Editing a nanobody against the Yae1 N-terminal domain

A phenylalanine at the end of a helix is the landmark of this site on the N-terminal domain of essential protein Yae1 from Candidatus Kentron sp. MB. The binder is a nanobody of 114 residues. All structures and binding changes here come from a computational model assessing predicted interfaces, and none is measured.

Target sequence: MGPVQQAREKGIQQGFQQGIEQGVQQGIQLGIQQGVQQGIQQGVQQGIQLGVEIKFGSKGLTLMPDIRRIQDIKVLNTIHNGLKFVNSPEELRGIYREYLNKSDEEN

Starting nanobody: QVQLVETGGGLVQPGGSLRLSCTASGFTYSPLIMTWYRQAPGKQRELVAVIYSSGSIANYTDSVRGRFTISRDNTKNMVYLQMNSLKPEDTAVYYCNVDGEGSWGQGTQVTVSS

Predicted starting complex, target first:
Amino acid sequence: MGPVQQAREKGIQQGFQQGIEQGVQQGIQLGIQQGVQQGIQQGVQQGIQLGVEIKFGSKGLTLMPDIRRIQDIKVLNTIHNGLKFVNSPEELRGIYREYLNKSDEEN
Amino acid sequence: QVQLVETGGGLVQPGGSLRLSCTASGFTYSPLIMTWYRQAPGKQRELVAVIYSSGSIANYTDSVRGRFTISRDNTKNMVYLQMNSLKPEDTAVYYCNVDGEGSWGQGTQVTVSS
């Protein structure tokens, strides 16, 4: 095996190893990002459920089937933040109703 | 770090009008939801109005419906509250919020008095 063939084989082996390392690192980062996002979504939804039960009782819990359909963390945070400051289940629904109506129309 | 600055408050007579502005900065992307709240002396803060980034979606608490109009300028990350036919019960510090952000600005005082 001549010097040119040895250099070519080293380049291929280094490129293959670098490609595997980059692919694994990207996969780990994506998996962490997705897991954290899902955990945050579920945590905020559970907080909203507890909050509507404490504040409005069983009437508040009737909102939860729709709220569980919401995956956008900005909408969930707005509901969670606004929960302290609404005076009825209908005012809380007013925070997210148009989001769900628009999502249903687009599907 | 998100920063919220409310302006446009003041003293007006009943039946008067004011236009509040809110500048939101520190976002790396365009905000989805902008809201107005208010807090009268000795009362809990309450929701006033909600607008989405589409600009066509708004909601209002019943006590201001038909008198207040929320709007936004997405190019400047600004939200506005046009308040018409003001009543003494609208007297409060007004706060904006963006995407359910946990921190608040200082607010802007609105006083409606004869």

Numbering runs sequentially along each chain and follows no antibody scheme. The phenylalanine is target F85, surrounded by nanobody framework residues Y37, R45 and W104. The nanobody's CDR1 and CDR3 loops meet the target helix carrying K74, V75 and T78, while CDR2 lies along the one carrying I95, E98 and Y99. Each mutant is built from and compared with the parent sequence, meaning the best design so far.

Provided I57D is present, the nanobody's predicted hold on the target tightens. In CDR2, isoleucine rests against target E98. Aspartate keeps that contact and adds a salt bridge to target K102, which may outweigh the repulsion from E98. Elsewhere, hydrogen bonds from nanobody T61 to target E91 and nanobody E101 to target N81 disappear. This mutant becomes the parent sequence.

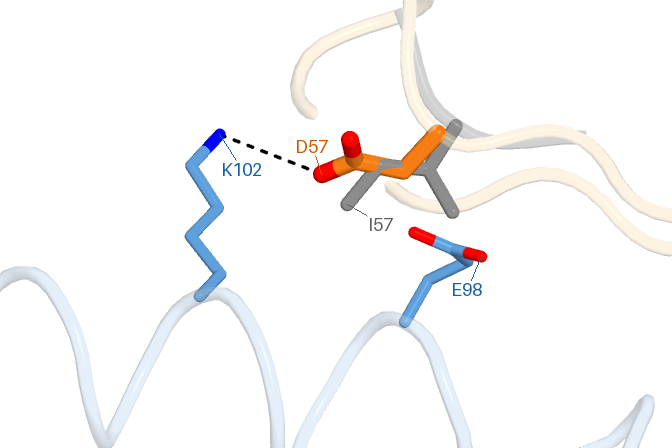
I57D beside target E98 and K102, with the old side chain gray, the new one orange and target residues blue. Only one of the repeated predictions is pictured each time, with dashes for its possible hydrogen bonds; a bond that most other predictions lack is treated as absent in the text.

With S54Y, the nanobody likely ranks above the parent sequence in predicted binding. This CDR2 serine hydrogen-bonds to target K102, whereas tyrosine lies against the lysine, whose long chain and positive tip both suit an aromatic ring. Nanobody D57 loses its salt bridge, but V50 gains contact with target I95, Y52 reaches target E98, and the bond from T61 to target E91 returns. The benefit may therefore be spread across the interface. S54Y is carried forward.

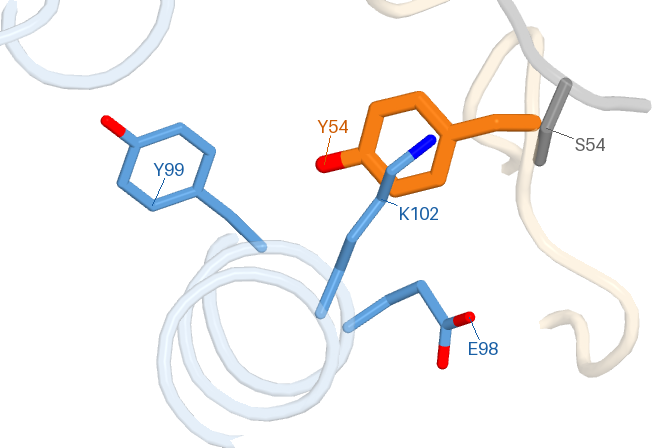
S54Y with target E98, Y99 and K102.

Relative to the parent sequence, I33D with G100F seems to strongly disfavor complex formation in the model. In the parent, CDR1 residue I33 touches target V75 and T78, and the backbone of CDR3 residue G100 hydrogen-bonds to target T78 and N81. The mutant yields no reliable binding arrangement. A charge in a nonpolar contact or a ring in a tight space could each be responsible. Both edits are dropped.

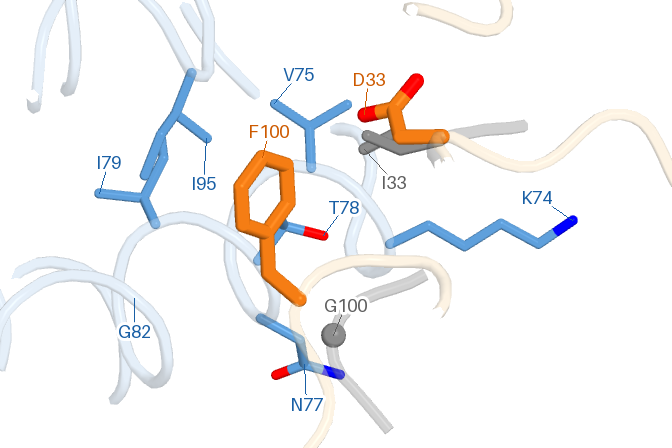
I33D and G100F laid onto the earlier design's pose, near target K74, V75, N77 and T78.

The Y54G variant probably binds worse, according to the model. Glycine has no side chain to lay against target K102 and makes no lasting target contact. Nanobody Y52 also loses touch with target E98, and T61 meets target E91 without its hydrogen bond. The ring apparently helps seat CDR2, and Y54 stays.

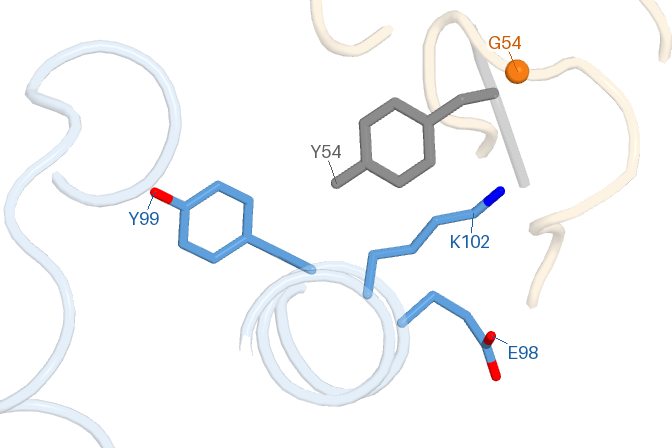
Y54G with target E98, Y99 and K102.

The edit Y52R makes the predicted hold far looser. In the parent sequence, this CDR2 tyrosine hydrogen-bonds to the backbone of target I95 and nestles against target E98 and Y99. With arginine, the model cannot place the nanobody with confidence. A flexible, charged chain is presumably a poor substitute for a rigid ring, even with a glutamate nearby.

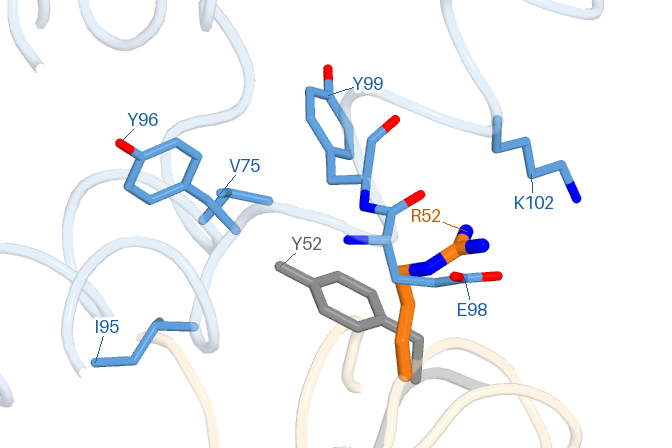
Y52R laid onto the earlier design's pose, near target I95, E98 and Y99.

Set against the parent sequence, I33L comes out far worse in computed binding. Leucine touches target V75 and T78 just as isoleucine does, so the contacts do not explain the loss. The two side chains branch at different carbons, and exact shape may matter here.

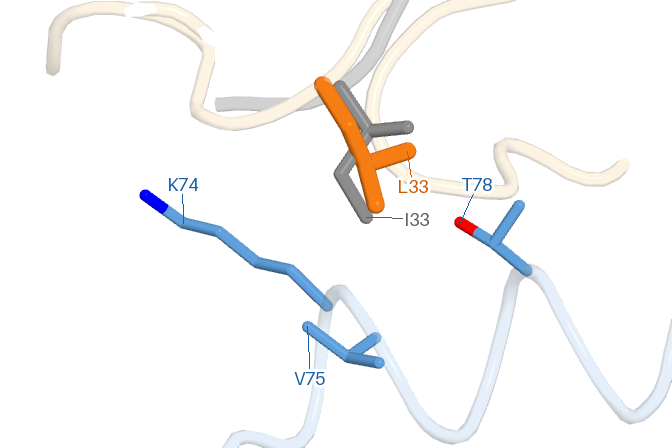
I33L with target K74, V75 and T78.

Once Y54I is in place, the modelled hold loosens sharply. Isoleucine only grazes target K102, where tyrosine lies against it. Nanobody D57 regains its salt bridge to that lysine and the backbone of nanobody S30 bonds to target K74, but these do not compensate. Hydrophobic bulk alone seems unable to replace the ring.

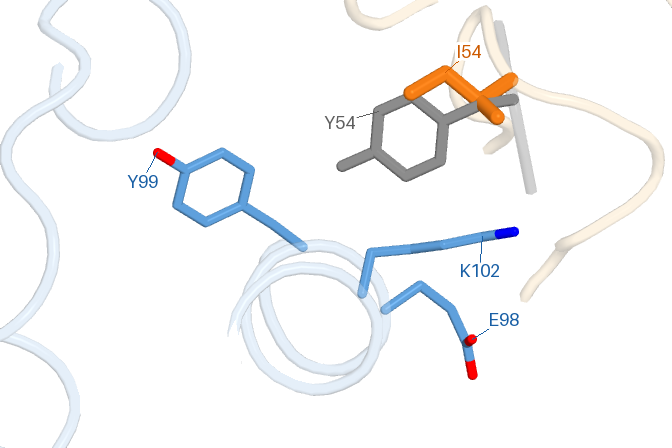
Y54I with target E98, Y99 and K102.

With T35K and S56A, the nanobody is expected to rank far below the parent sequence. T35 in CDR1 only brushes target T78, and S56 in CDR2 has similarly faint contact with target E98. No dependable complex emerges for the mutant. A long, charged lysine may not fit near T78, but the two edits cannot be judged separately, and neither is kept.

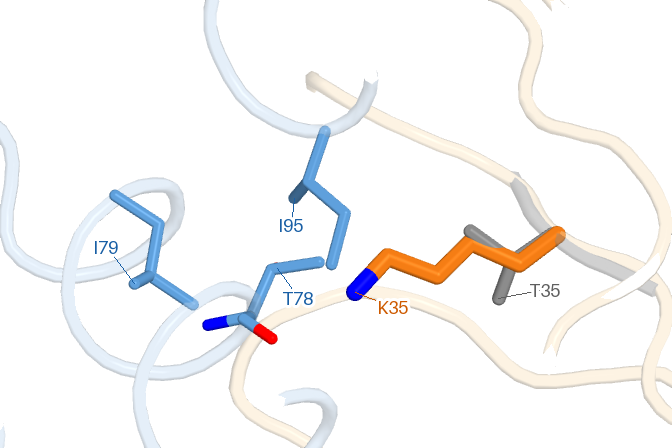
T35K laid onto the earlier design's pose, near target T78, I79 and I95.

Compared with the parent sequence, Y54S with G100V is predicted to strongly disfavor complex formation. The edits remove the ring beside target K102 and add a branched side chain where the nanobody backbone bonds to target T78 and N81. The mutant's placement is uncertain. Serine at 54 was tolerated earlier, which casts suspicion on the valine, although this mutant does not isolate it.

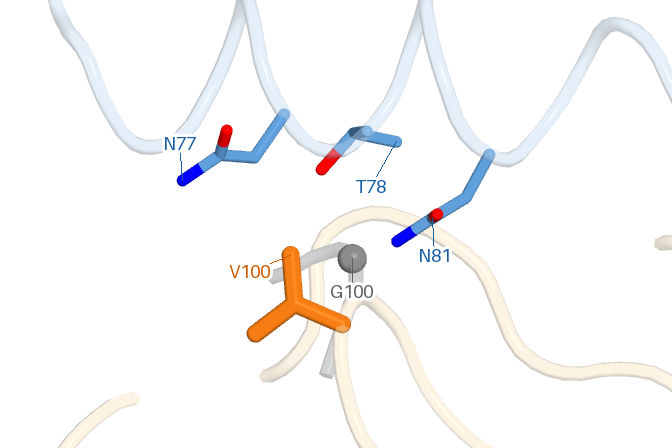
G100V with target N77, T78 and N81.

The D57Y variant probably binds far worse in the model. The parent's aspartate sits close to the like charge of target E98, so replacing it might be expected to help, yet tyrosine leaves no credible pose. The contacts offer no explanation. Since isoleucine and aspartate are both accommodated, the ring may simply be too large.

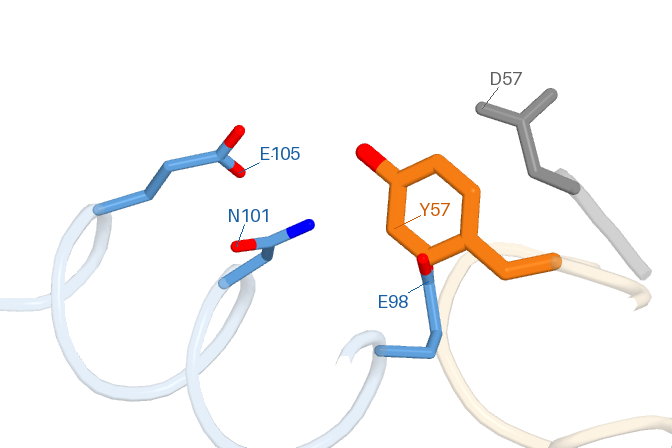
D57Y laid onto the earlier design's pose, near target E98, N101 and E105.

The effect of Y52T is a much looser computed hold. Threonine retains a hydroxyl, but it is probably too short to reach the backbone of target I95 or cover target E98 and Y99 as tyrosine does. The model settles on no trustworthy arrangement.

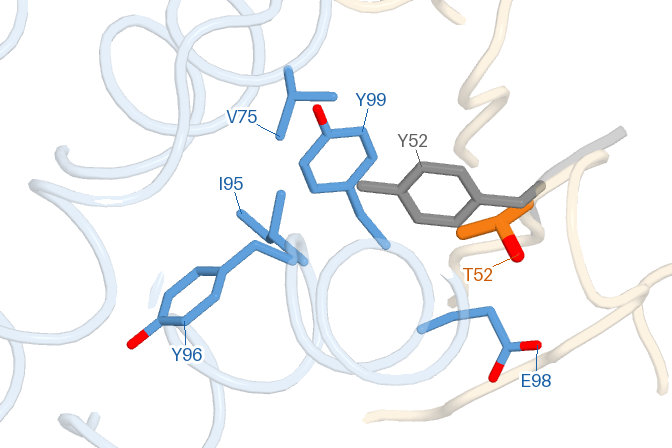
Y52T laid onto the earlier design's pose, near target I95, E98 and Y99.

Measured against the parent sequence only in the model, Y52F is the worse binder. Phenylalanine still lies against target E98 and Y99, but without a hydroxyl it loses the hydrogen bond to the backbone of target I95. The penalty is smaller than with arginine or threonine, suggesting that the ring sustains the pose while the hydroxyl adds to it. Y52 stays.

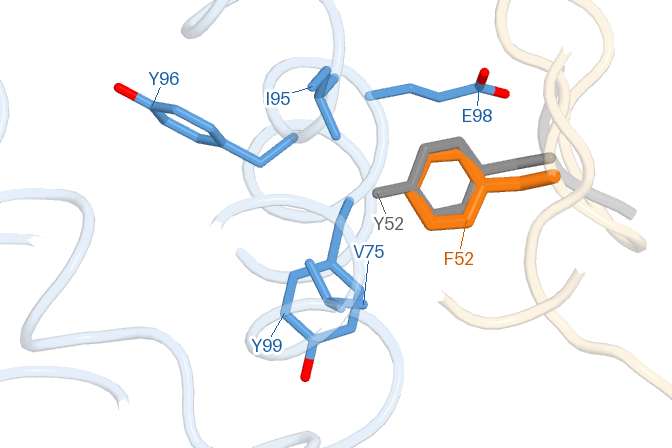
Y52F with target I95, E98 and Y99.

Provided G100A is present, the predicted hold loosens greatly. In the parent sequence, glycine brings the CDR3 backbone close enough to bond with target T78 and N81. Adding just a methyl group leaves the complex without a convincing pose. The position probably needs glycine's small size or backbone freedom, which also fits the results for the mutants carrying valine or phenylalanine here.

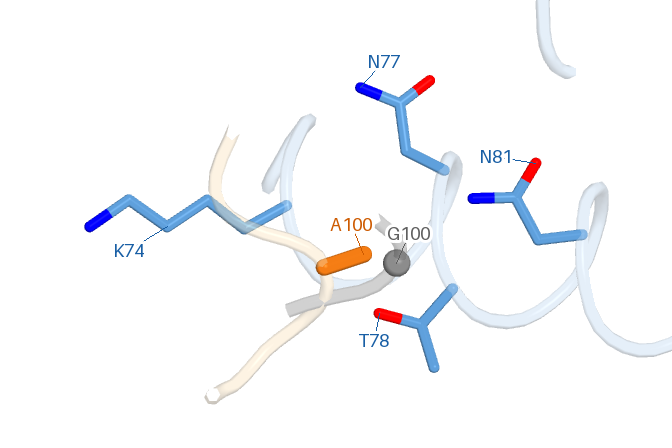
G100A with target N77, T78 and N81.

With Y52I and D99M, the nanobody likely falls far below the parent sequence in modelled binding. Isoleucine removes the ring and hydroxyl that engage target I95, E98 and Y99. Neutral methionine replaces a CDR3 aspartate that touches target K74 and forms a salt bridge with it. No reliable complex is found, and either loss could contribute.

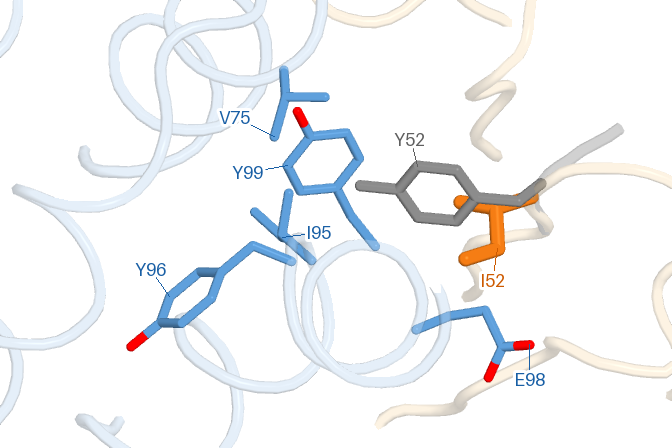
Y52I laid onto the earlier design's pose, near target I95, E98 and Y99.

Relative to the parent sequence, Y52S appears to weigh heavily against complex formation in the prediction. The contacts of tyrosine with target I95, E98 and Y99 give way to an undetermined pose. As with threonine, a hydroxyl seems of little use without a ring to carry it to the target.

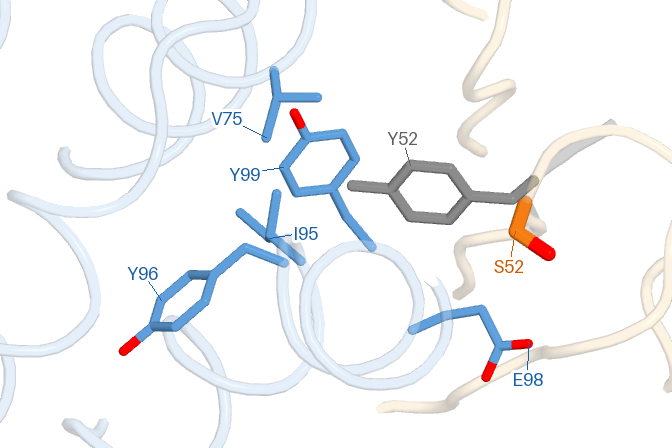
Y52S laid onto the earlier design's pose, near target I95, E98 and Y99.

The Y54P variant is predicted to bind far worse. Proline scarcely reaches target K102, and although nanobody D57 recovers its salt bridge there, V50 loses target I95 and Y52 loses target E98. Proline and isoleucine both cost more than glycine, perhaps because they restrict the CDR2 backbone as well as removing the aromatic ring.

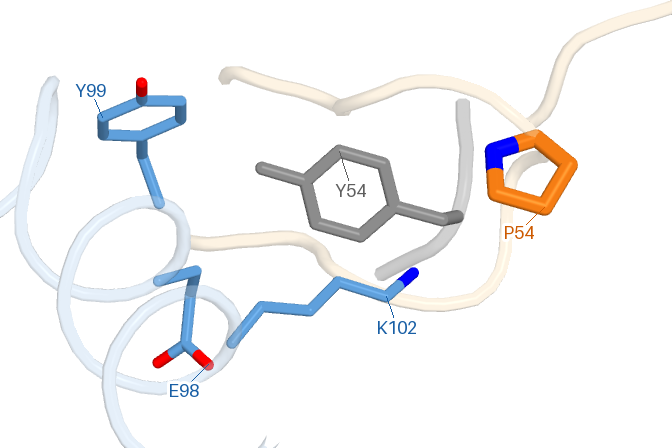
Y54P with target E98, Y99 and K102.

Changing Y29E and N59D together makes the computed hold tighter. In CDR1, a tyrosine that only skims target K74 becomes a glutamate that forms a salt bridge with it, and the backbone of neighboring S30 also bonds to K74. In CDR2, asparagine hydrogen-bonds to target R97 and the backbone of target G94. Aspartate still touches G94 but trades those bonds for a salt bridge with R97. Matching charges plausibly explains the gain, though neither edit can be credited alone. Both enter the parent sequence.

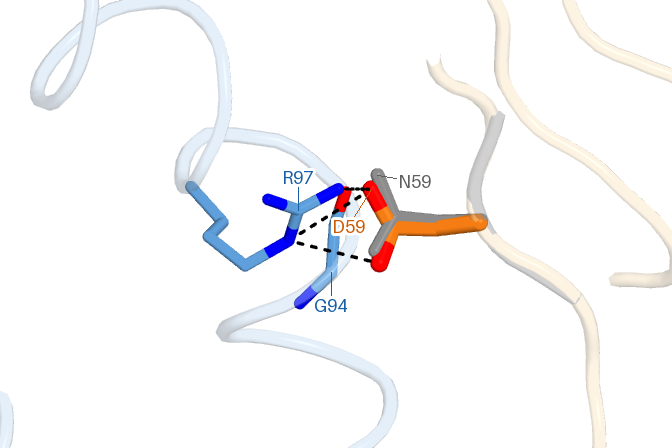
N59D with target G94 and R97.

Against this new parent sequence, Y52H comes out worse in predicted binding. Histidine preserves the hydrogen bond to the backbone of target I95 and the contacts with target E98 and Y99, but nanobody L47 loses touch with I95. The smaller, more polar ring may fill the site less well, so tyrosine is retained.

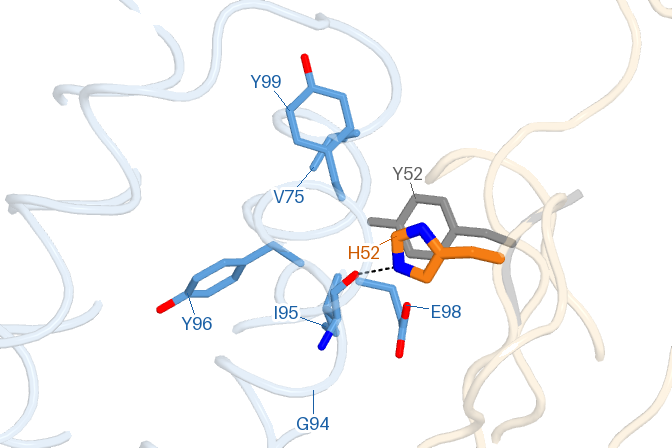
Y52H with target I95, E98 and Y99.

The best design overall carries Y29E, S54Y, I57D and N59D. It is predicted to bind far better than the starting nanobody, and its interface is modelled with confidence.

Final nanobody: QVQLVETGGGLVQPGGSLRLSCTASGFTESPLIMTWYRQAPGKQRELVAVIYSYGSDADYTDSVRGRFTISRDNTKNMVYLQMNSLKPEDTAVYYCNVDGEGSWGQGTQVTVSS

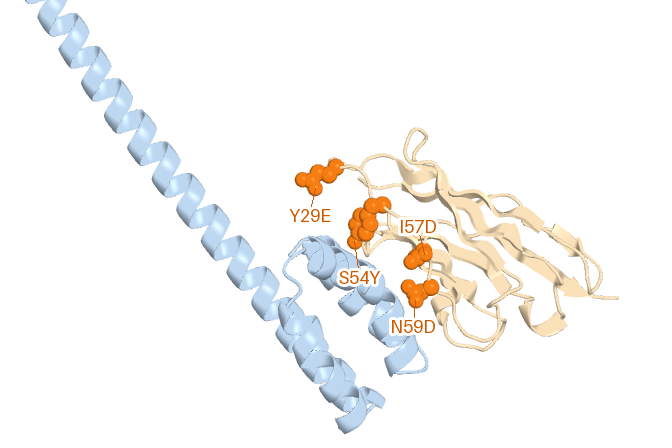
The whole final complex, with the target pale blue, the nanobody pale orange and side chains that differ from the start as orange spheres.

The predictions favor a binder that keeps a closely fitted core. Nanobody Y37, R45 and W104 surround target F85, while L47 bonds to its backbone and joins V50 against target I95, although these positions go untested. Position 52 does best with tyrosine, which offers a ring to target E98 and Y99 and a hydroxyl to the backbone of I95. Position 33 favors isoleucine against target V75 and T78, and position 100 favors glycine beside target T78 and N81.

Around that core, the predictions favor tyrosine at 54 against target K102 and acidic side chains facing the target's positive charges: nanobody E29 and D99 at K74, and D59 at R97. Aspartate is also preferred at 57, though its salt bridge does not survive in the final design. They argue against a nonaromatic residue at 52, isoleucine or proline at 54, tyrosine at 57, any side chain at 100, and even the conservative swap to leucine at 33.